Client: The target is part of the exodeoxyribonuclease V beta chain from Enterobacterales: MVFCWQGKYYLLDYKSNWLGEDSSAYTQPAMAQAMAEHRYDLQYQLYTLALHRYLRHRLADYDYQRHFGGVIYLFLRGVAAEHPGNGIFSCRPDGELVMGMDRLFSGVSRATEAEQ

My starting minibinder is: SRAARRLRRLLRRFAPVVLMIVMSLLGEPMSPREIRRLIRELKEFDRDLEDVEEELDDDDPEDRELREEIRLMRRNIRRFIKYYEEQLQ

Folding the sequences together gives this model.
């Protein structure tokens, strides 16, 4: 799910994965491991690239560092005010990696753009 | 399912509210005025989720899974309402 907040664009998703009985089990390492096991890391990298390409066409002054806020995955079973970092997996994919992937796929994108 | 489409629409509508909570938990301060607005939005979100929960068909496996997710969301919403009400005193 994509949204804009205070001039930045975010990818937000909700996960009901069970990592343990309470918020203390939903640490950054535990969530990162669950993300990798379910291949959500591949998912959000591809979504980040897709959003990056979309914004380049929509915003005249587009800049990845300025306009992309990050990826946020909420682990519903682990989000709690008493453990502020638990249950919230957030990251911002490396901008150079995203731009590199964008360049690699530009030939395919131009071909599909011509057909549309 | 119809309930799934309605839930996705609600999640999109309330995404700014969810982000305010996330940013608050990551250390960005909120004014008392912003906290009061957030509480009102969370109460509306909870009521709208209740309406979706009432539409669920327990014979549909997708709807049974949605019910569990909605219950988790509503539990979290109520906990955050309490948390932010305590921030105001």
């Amino acid at each position: 799910m994509v949204f804009c907040w205070q001039g930045k664009y975010y990818l937000l998703d909700y996960k009901s994965n069970w990592l343990g009985e309470d918020s203390s089990a939903y640490t950054q390492p535990a969530m990162a491991q669950a993300m990798a096991e379910h291949r959500y890391d591949l998912q959000y990298q591809l979504y980040t690239l897709a959003l990056h390409r979309y914004l380049r066409h929509r915003l005249a002054d587009y800049d990845y560092q300025r306009h992309f806020g990050g990826v946020i995955y909420l682990f519903l079973r682990g989000v709690a005010a008493e453990h502020p970092g638990n249950g919230i997996f957030s990251c911002r994919p490396d901008g150079e990696l995203v731009m590199g992937m964008d360049r690699l796929f530009s030939g395919v994108s131009r071909a599909t753009e011509a057909e549309q | 399912s119809r309930a799934a489409r309605r839930l996705r629409r609600l999640l999109r509508r309330f995404a700014p509210v969810v982000l305010m909570i996330v940013m608050s938990l990551l250390g960005e301060p909120m004014s008392p005025r912003e906290i009061r607005r957030l509480i009102r939005e969370l109460k509306e979100f909870d009521r709208d989720l209740e309406d979706v929960e009432e539409e669920l068909d327990d014979d549909d496996p997708e709807d049974r899974e949605l019910r569990e997710e909605i219950r988790l969301m509503r539990r979290n919403i109520r906990r955050f309402i309490k948390y932010y009400e305590e921030q105001l005193q």

Where does it sit?

Consultant: Binder helix 1 lies across a hydrophobic strand surface that includes the target's F3, W5, Y10, Y14 and I88. Helix 3 follows the target's loop from L76 to A81. Every structure and binding change here is a computational prediction, not an observation.

Client: What about L19F+N76I+E86R? L19 rests on the target's F3, W5 and Y10, N76 hydrogen-bonds to its L76 backbone, and E86 has no lasting contact.

Consultant: The mutant underperforms in silico, and the starting design remains the parent. No reliable pose emerges. Isoleucine cannot make the asparagine's hydrogen bond, which may matter, but the substitutions cannot be judged separately.

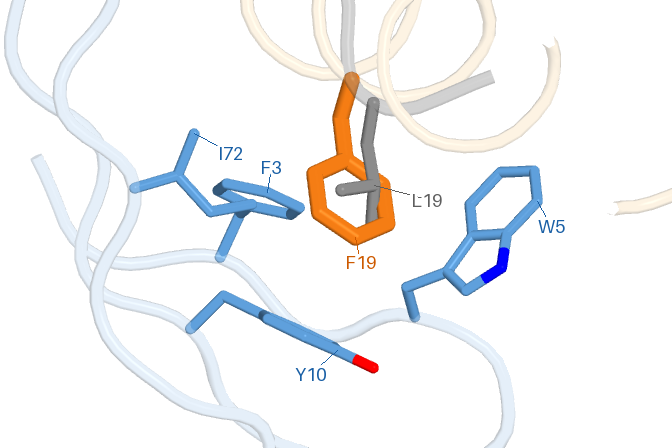
L19F near the target's F3, W5, Y10 and I72, with the old side chain gray, the new one orange and target residues blue. Dashes in these pictures mark polar contacts in a single prediction; the text follows the consensus of the predictions, so the two can differ.

Client: And V22A+E28R+R75S? V22 meets the target's I88, E28 grazes its W5, and R75 brushes its L76 and R77.

Consultant: Predicted binding is reduced. The mutant's placement is too uncertain for contacts to explain why.

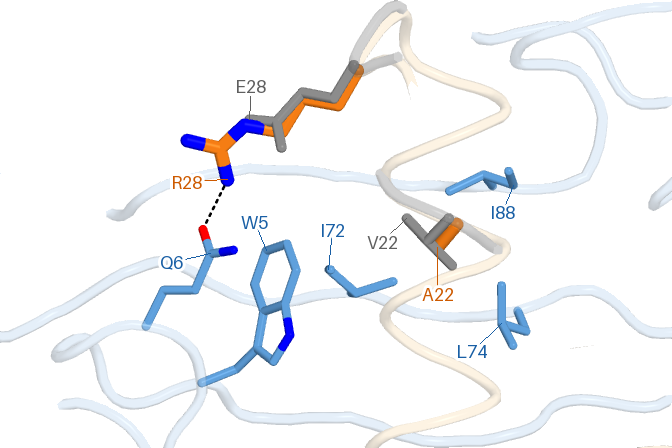
V22A and E28R beside the target's W5, Q6, I72, L74 and I88.

Client: In E69D+L72W+R75F, L72 starts against the target's L76 and R77, while E69 and R75 only skim the surface.

Consultant: The calculation strongly disfavors it and finds no dependable pose. Two new aromatic rings might crowd the target's loop, though that is a guess.

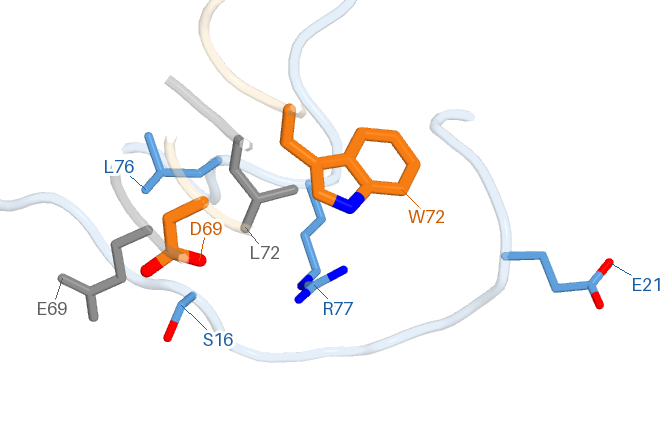
L72W and E69D with the target's S16, E21, L76 and R77.

Client: How does L11Q+L25E+E28I fare? L11 covers the target's M1 and Y14, L25 its A81, P84 and I88, and E28 lies at the edge of its W5.

Consultant: It underperforms badly in silico, again without a trustworthy pose. Removing both leucines while putting a charge beside nonpolar target residues could be costly.

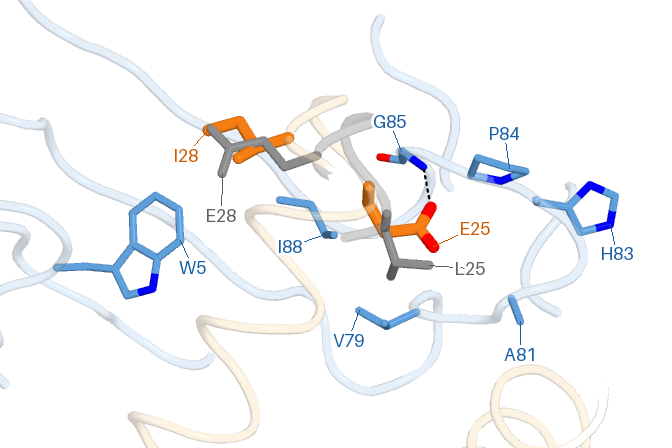
L25E and E28I near the target's W5, A81, P84 and I88.

Client: What if L11I+L25A replaces those same leucines?

Consultant: That is disfavored by the calculation, with no credible placement. Both positions stay nonpolar, so hydrophobicity alone seems insufficient, and shape or reach may count.

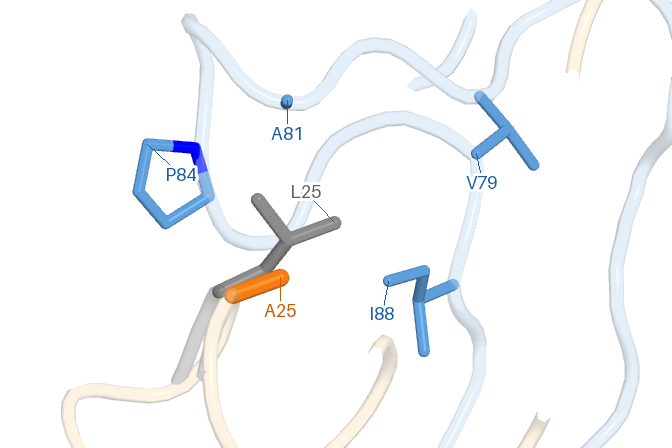
L25A facing the target's V79, A81, P84 and I88.

Client: Next is L19F+L25Q+M30L. L19 and L25 have the contacts already described, and M30 has no regular partner.

Consultant: Predicted binding is greatly improved, and this becomes the parent. F19 lies against the target's F3, W5 and Y10, and L30 joins it at W5. Q25 keeps the target's P84 and I88 and hydrogen-bonds to its G85 backbone. The pose shifts, bringing binder P16 onto the target's F3 and L26 onto its I88, while E68 loses a salt bridge to its R77. Fuller coverage of the aromatic patch plausibly helps, but L19F also appeared in a disfavored mutant, so the credit belongs to the combination.

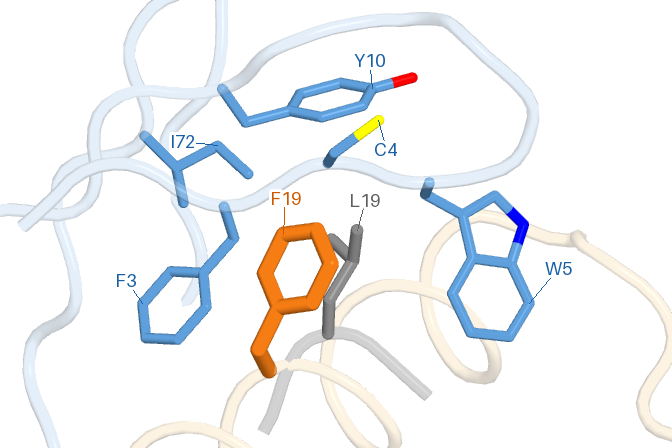
L19F among the target's F3, C4, W5, Y10 and I72.

Client: What does F19Y+M23F do? F19 occupies that patch, and M23 adjoins the target's W5 and Y10.

Consultant: Predicted binding is sharply reduced. Y19 additionally reaches the target's L12 and I72, and F23 keeps the methionine's partners, but binder A15, V22 and L26 lose contacts. A buried hydroxyl or the extra bulk may unseat helix 1.

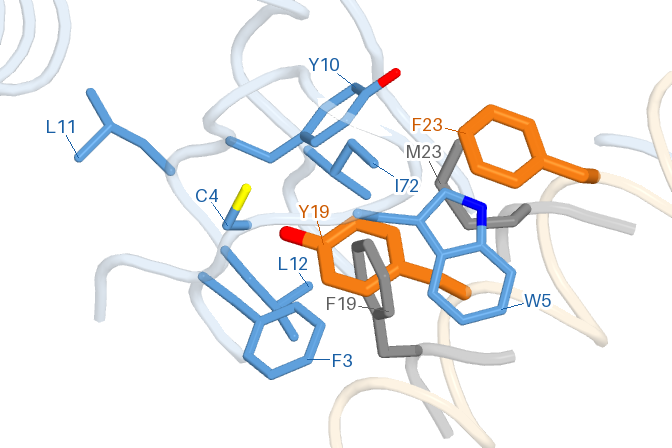
F19Y and M23F against the target's F3, W5, Y10, L12 and I72.

Client: And L7Y+V22A? L7 has no persistent contact, while V22 now touches the target's I72, L74 and I88.

Consultant: This outperforms the parent in silico and replaces it. Y7 finds no steady partner and A22 retains only I88, but binder V18 gains the target's L74, and F19 its L12 and I72. The smaller side chain may let its neighbors settle, although V22A is not isolated here and was part of an earlier disfavored mutant.

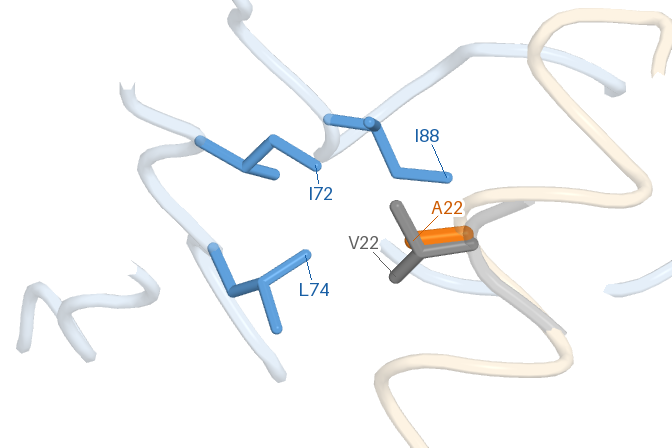
V22A over the target's I72, L74 and I88.

Client: Consider A3P+I21L+E34Q. A3 has no stable contact, I21 grazes the target's V79, and E34 its W5.

Consultant: The calculation favors it, so all three substitutions carry into the new parent. Their own contacts hardly change. Elsewhere, binder E28 gains a hydrogen bond to the target's W5 and E69 one to its S16, while Q25 loses its bond to G85. Any benefit seems indirect.

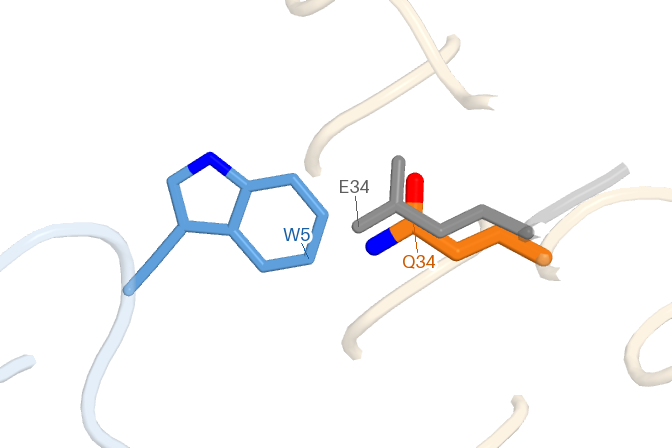
E34Q near the target's W5.

Client: How about L11I+L26I? L11 sits against the target's Y14 and L76, with a backbone hydrogen bond to Y14, and L26 leans on its I88.

Consultant: The mutant underperforms in silico. Both isoleucines keep those contacts, but the hydrogen bonds from binder E28 and E69 disappear. Branching close to the backbone might nudge the helix, though neither position can be singled out.

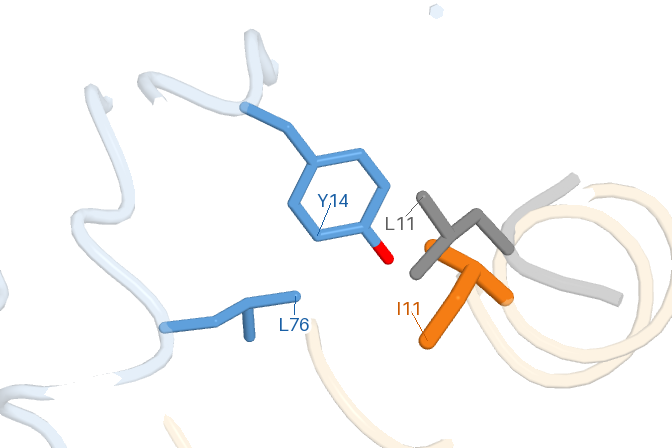
L11I beside the target's Y14 and L76.

Client: E28A+P29R changes the binder's loop, where E28 hydrogen-bonds to the target's W5 and P29 just brushes it.

Consultant: Predicted binding is essentially unchanged, and the parent stays. A28 still touches W5 and R29 remains marginal, suggesting the hydrogen bond is dispensable.

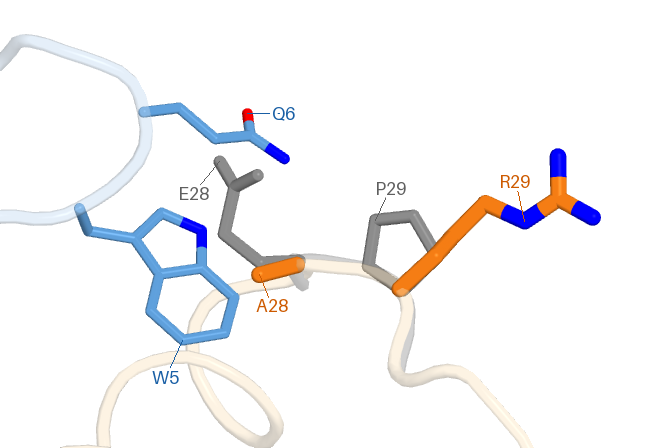
E28A and P29R by the target's W5 and Q6.

Client: What of R8Q+L11K+N76I? R8 has no regular partner, L11 is as before, and N76 now meets the target's V79 and A80, hydrogen-bonding to the V79 backbone.

Consultant: It is disfavored by the calculation. K11 still touches the target's Y14 but loses its L76 and the backbone bond. I76 trades its hydrogen bond for nonpolar contact with the target's L76 and V79. Both mutants containing N76I fare worse, so that bond may be valuable, though lysine on a hydrophobic surface is also suspect.

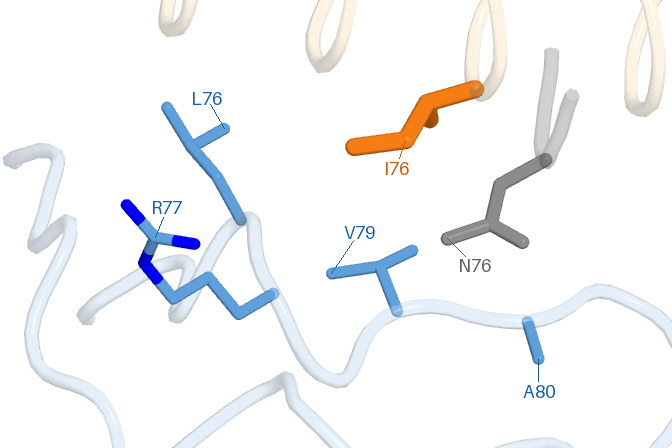
N76I along the target's L76, R77, V79 and A80.

Client: And L11V+R12F+E65R? Alongside L11's contacts with the target's Y14 and L76, R12 skims its M1 and E65 forms a salt bridge with its R77.

Consultant: The calculation rates it about level with the parent. V11 preserves the leucine's contacts, F12 settles on the target's M1, and R65 loses the salt bridge. The gain and loss may cancel.

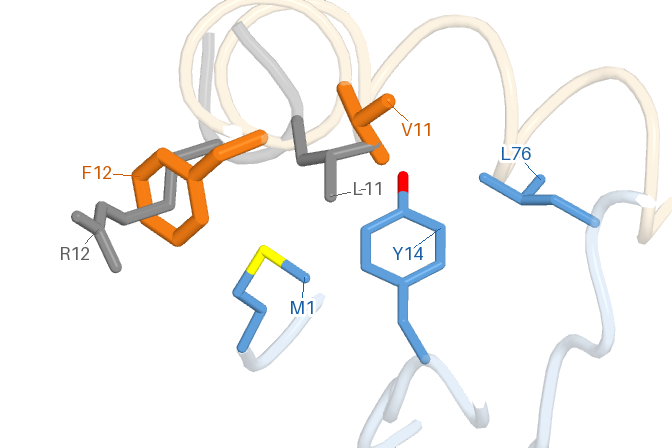
L11V and R12F with the target's M1, Y14 and L76.

Client: In E28K+L72F+F80M, E28 starts bonded to the target's W5, L72 against its R77, and F80 across its V79, A80 and A81.

Consultant: Predicted binding is reduced. K28 touches W5 without the hydrogen bond, F72 adds the target's E21, and M80 keeps the same neighbors. A flexible methionine may cover that loop less well than a flat ring, but the other substitutions could contribute.

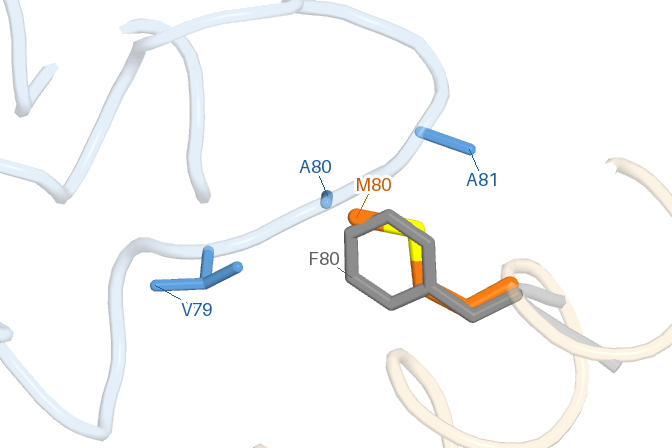
F80M over the target's V79, A80 and A81.

Client: How does A15G+A22V+F80Y compare? A15 touches the target's M1 and F3, A22 its I88, and F80 that same loop.

Consultant: It performs much like the parent in silico. G15 largely loses touch, and Y80 adds a hydrogen bond to the target's A80 backbone. V22 regains the target's I72 and L74 as binder F19 and V18 give them up, so either alanine or valine appears workable.

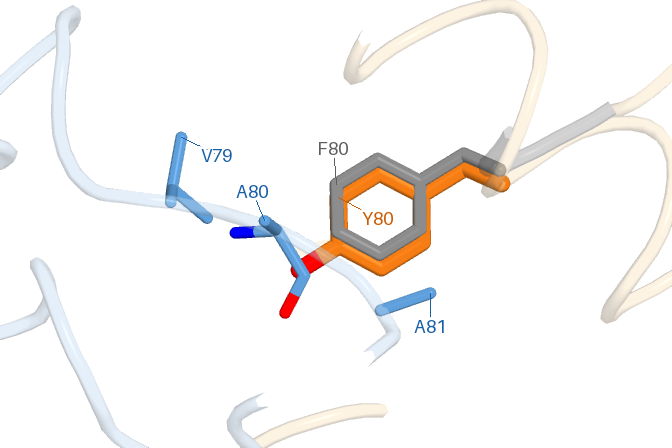
F80Y next to the target's V79, A80 and A81.

Client: What about Y7H+A15M? Y7 now grazes the target's L76, and A15 sits by its M1 and F3.

Consultant: Predicted binding holds about steady. H7 has no lasting contact, while M15 extends to the target's L12 and Y14. There seems to be room here, with no evident reward for filling it.

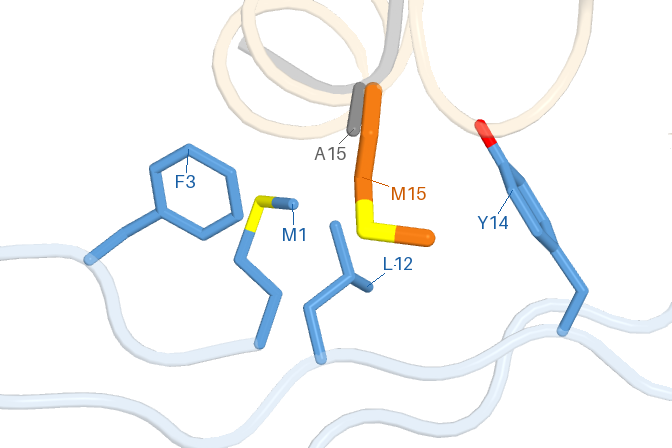
A15M amid the target's M1, F3, L12 and Y14.

Client: And F14Y+M20D+M73F? Binder F14 brushes the target's Y14, M20 rests on its W5, and M73 on its L76.

Consultant: The calculation shows no real preference. The new tyrosine stays peripheral, D20 mostly withdraws from W5, and F73 adds the target's V79. These positions may be tolerant, or their effects may offset.

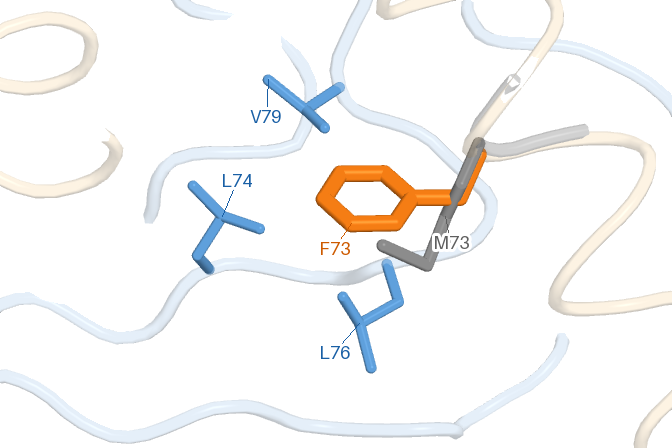
M73F near the target's L74, L76 and V79.

Client: With L26M+Q34S+F80I, L26 begins on the target's I88, Q34 at the fringe of its W5, and F80 on its V79 to A81.

Consultant: This one underperforms in silico. M26 adds the target's I72, S34 and binder M20 lose touch with its W5, and I80 keeps the loop contacts. As with F80M, losing the ring is a plausible cause, though unproven.

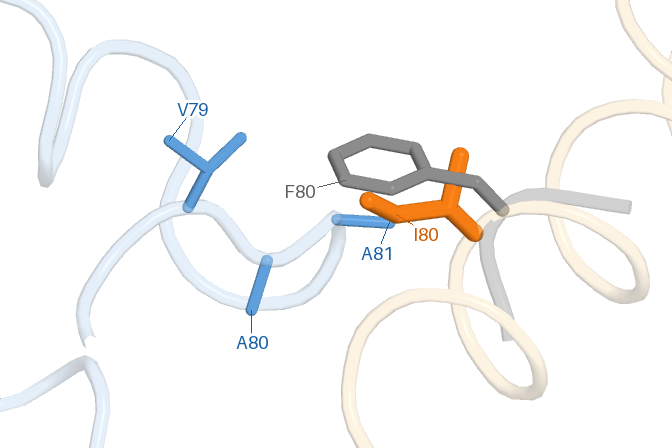
F80I against the target's V79, A80 and A81.

Client: What happens with E28D+E69M+R75Y? E28 hydrogen-bonds to the target's W5, E69 bonds to its S16 and forms a salt bridge with its R77, and R75 grazes its E82.

Consultant: Predicted binding is about the same. D28 keeps the hydrogen bond, M69 touches S16 and R77 without polar bonds, and Y75 stays marginal. Binder R79 loses some contact with the target's E82. Nonpolar contact can apparently stand in for E69's bonds.

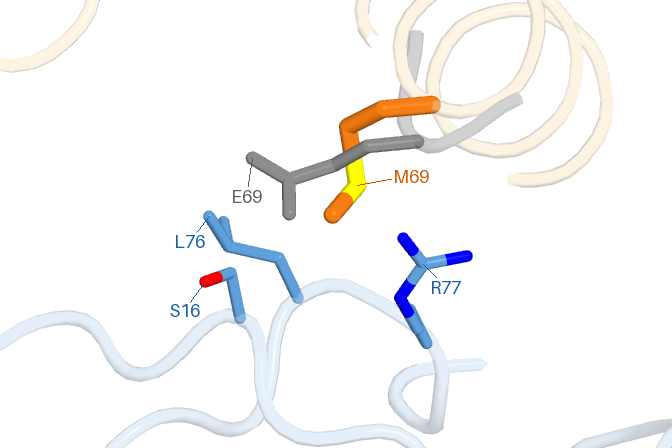
E69M beside the target's S16, L76 and R77.

Client: Which design comes out best overall?

Consultant: The standing parent, which combines A3P+L7Y+L19F+I21L+V22A+L25Q+M30L+E34Q. Its predicted binding is greatly improved over the start, and its interface is modelled with confidence. Its sequence is: SRPARRYRRLLRRFAPVVFMLAMSQLGEPLSPRQIRRLIRELKEFDRDLEDVEEELDDDDPEDRELREEIRLMRRNIRRFIKYYEEQLQ

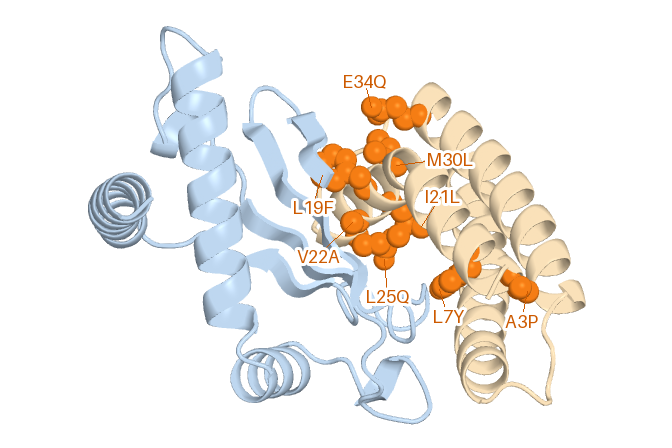
The final complex, target pale blue and binder pale orange, with side chains that differ from the start as orange spheres.

Client: So what does this target want from a binder?

Consultant: The predictions favor hydrophobic coverage of the target's F3, W5 and Y10, supplied by binder F19, M23 and L30. They also favor leucine or valine at binder position 11 against the target's Y14 and L76, and alanine or valine at 22, with Q25 and L26, around its I88.

Along the target's V79 to A81 loop, they favor an aromatic ring at binder position 80 and an asparagine at 76 that bonds to the backbone. The polar bonds from binder positions 28, 65 and 69 look more negotiable.

They argue against enlarging binder positions 19 and 23 together, bulky aromatics at 72, lysine or glutamine at 11, and replacing L26. Those cautions are inferences, since every mutant combines substitutions, and additional contacts alone do not reliably improve predicted binding.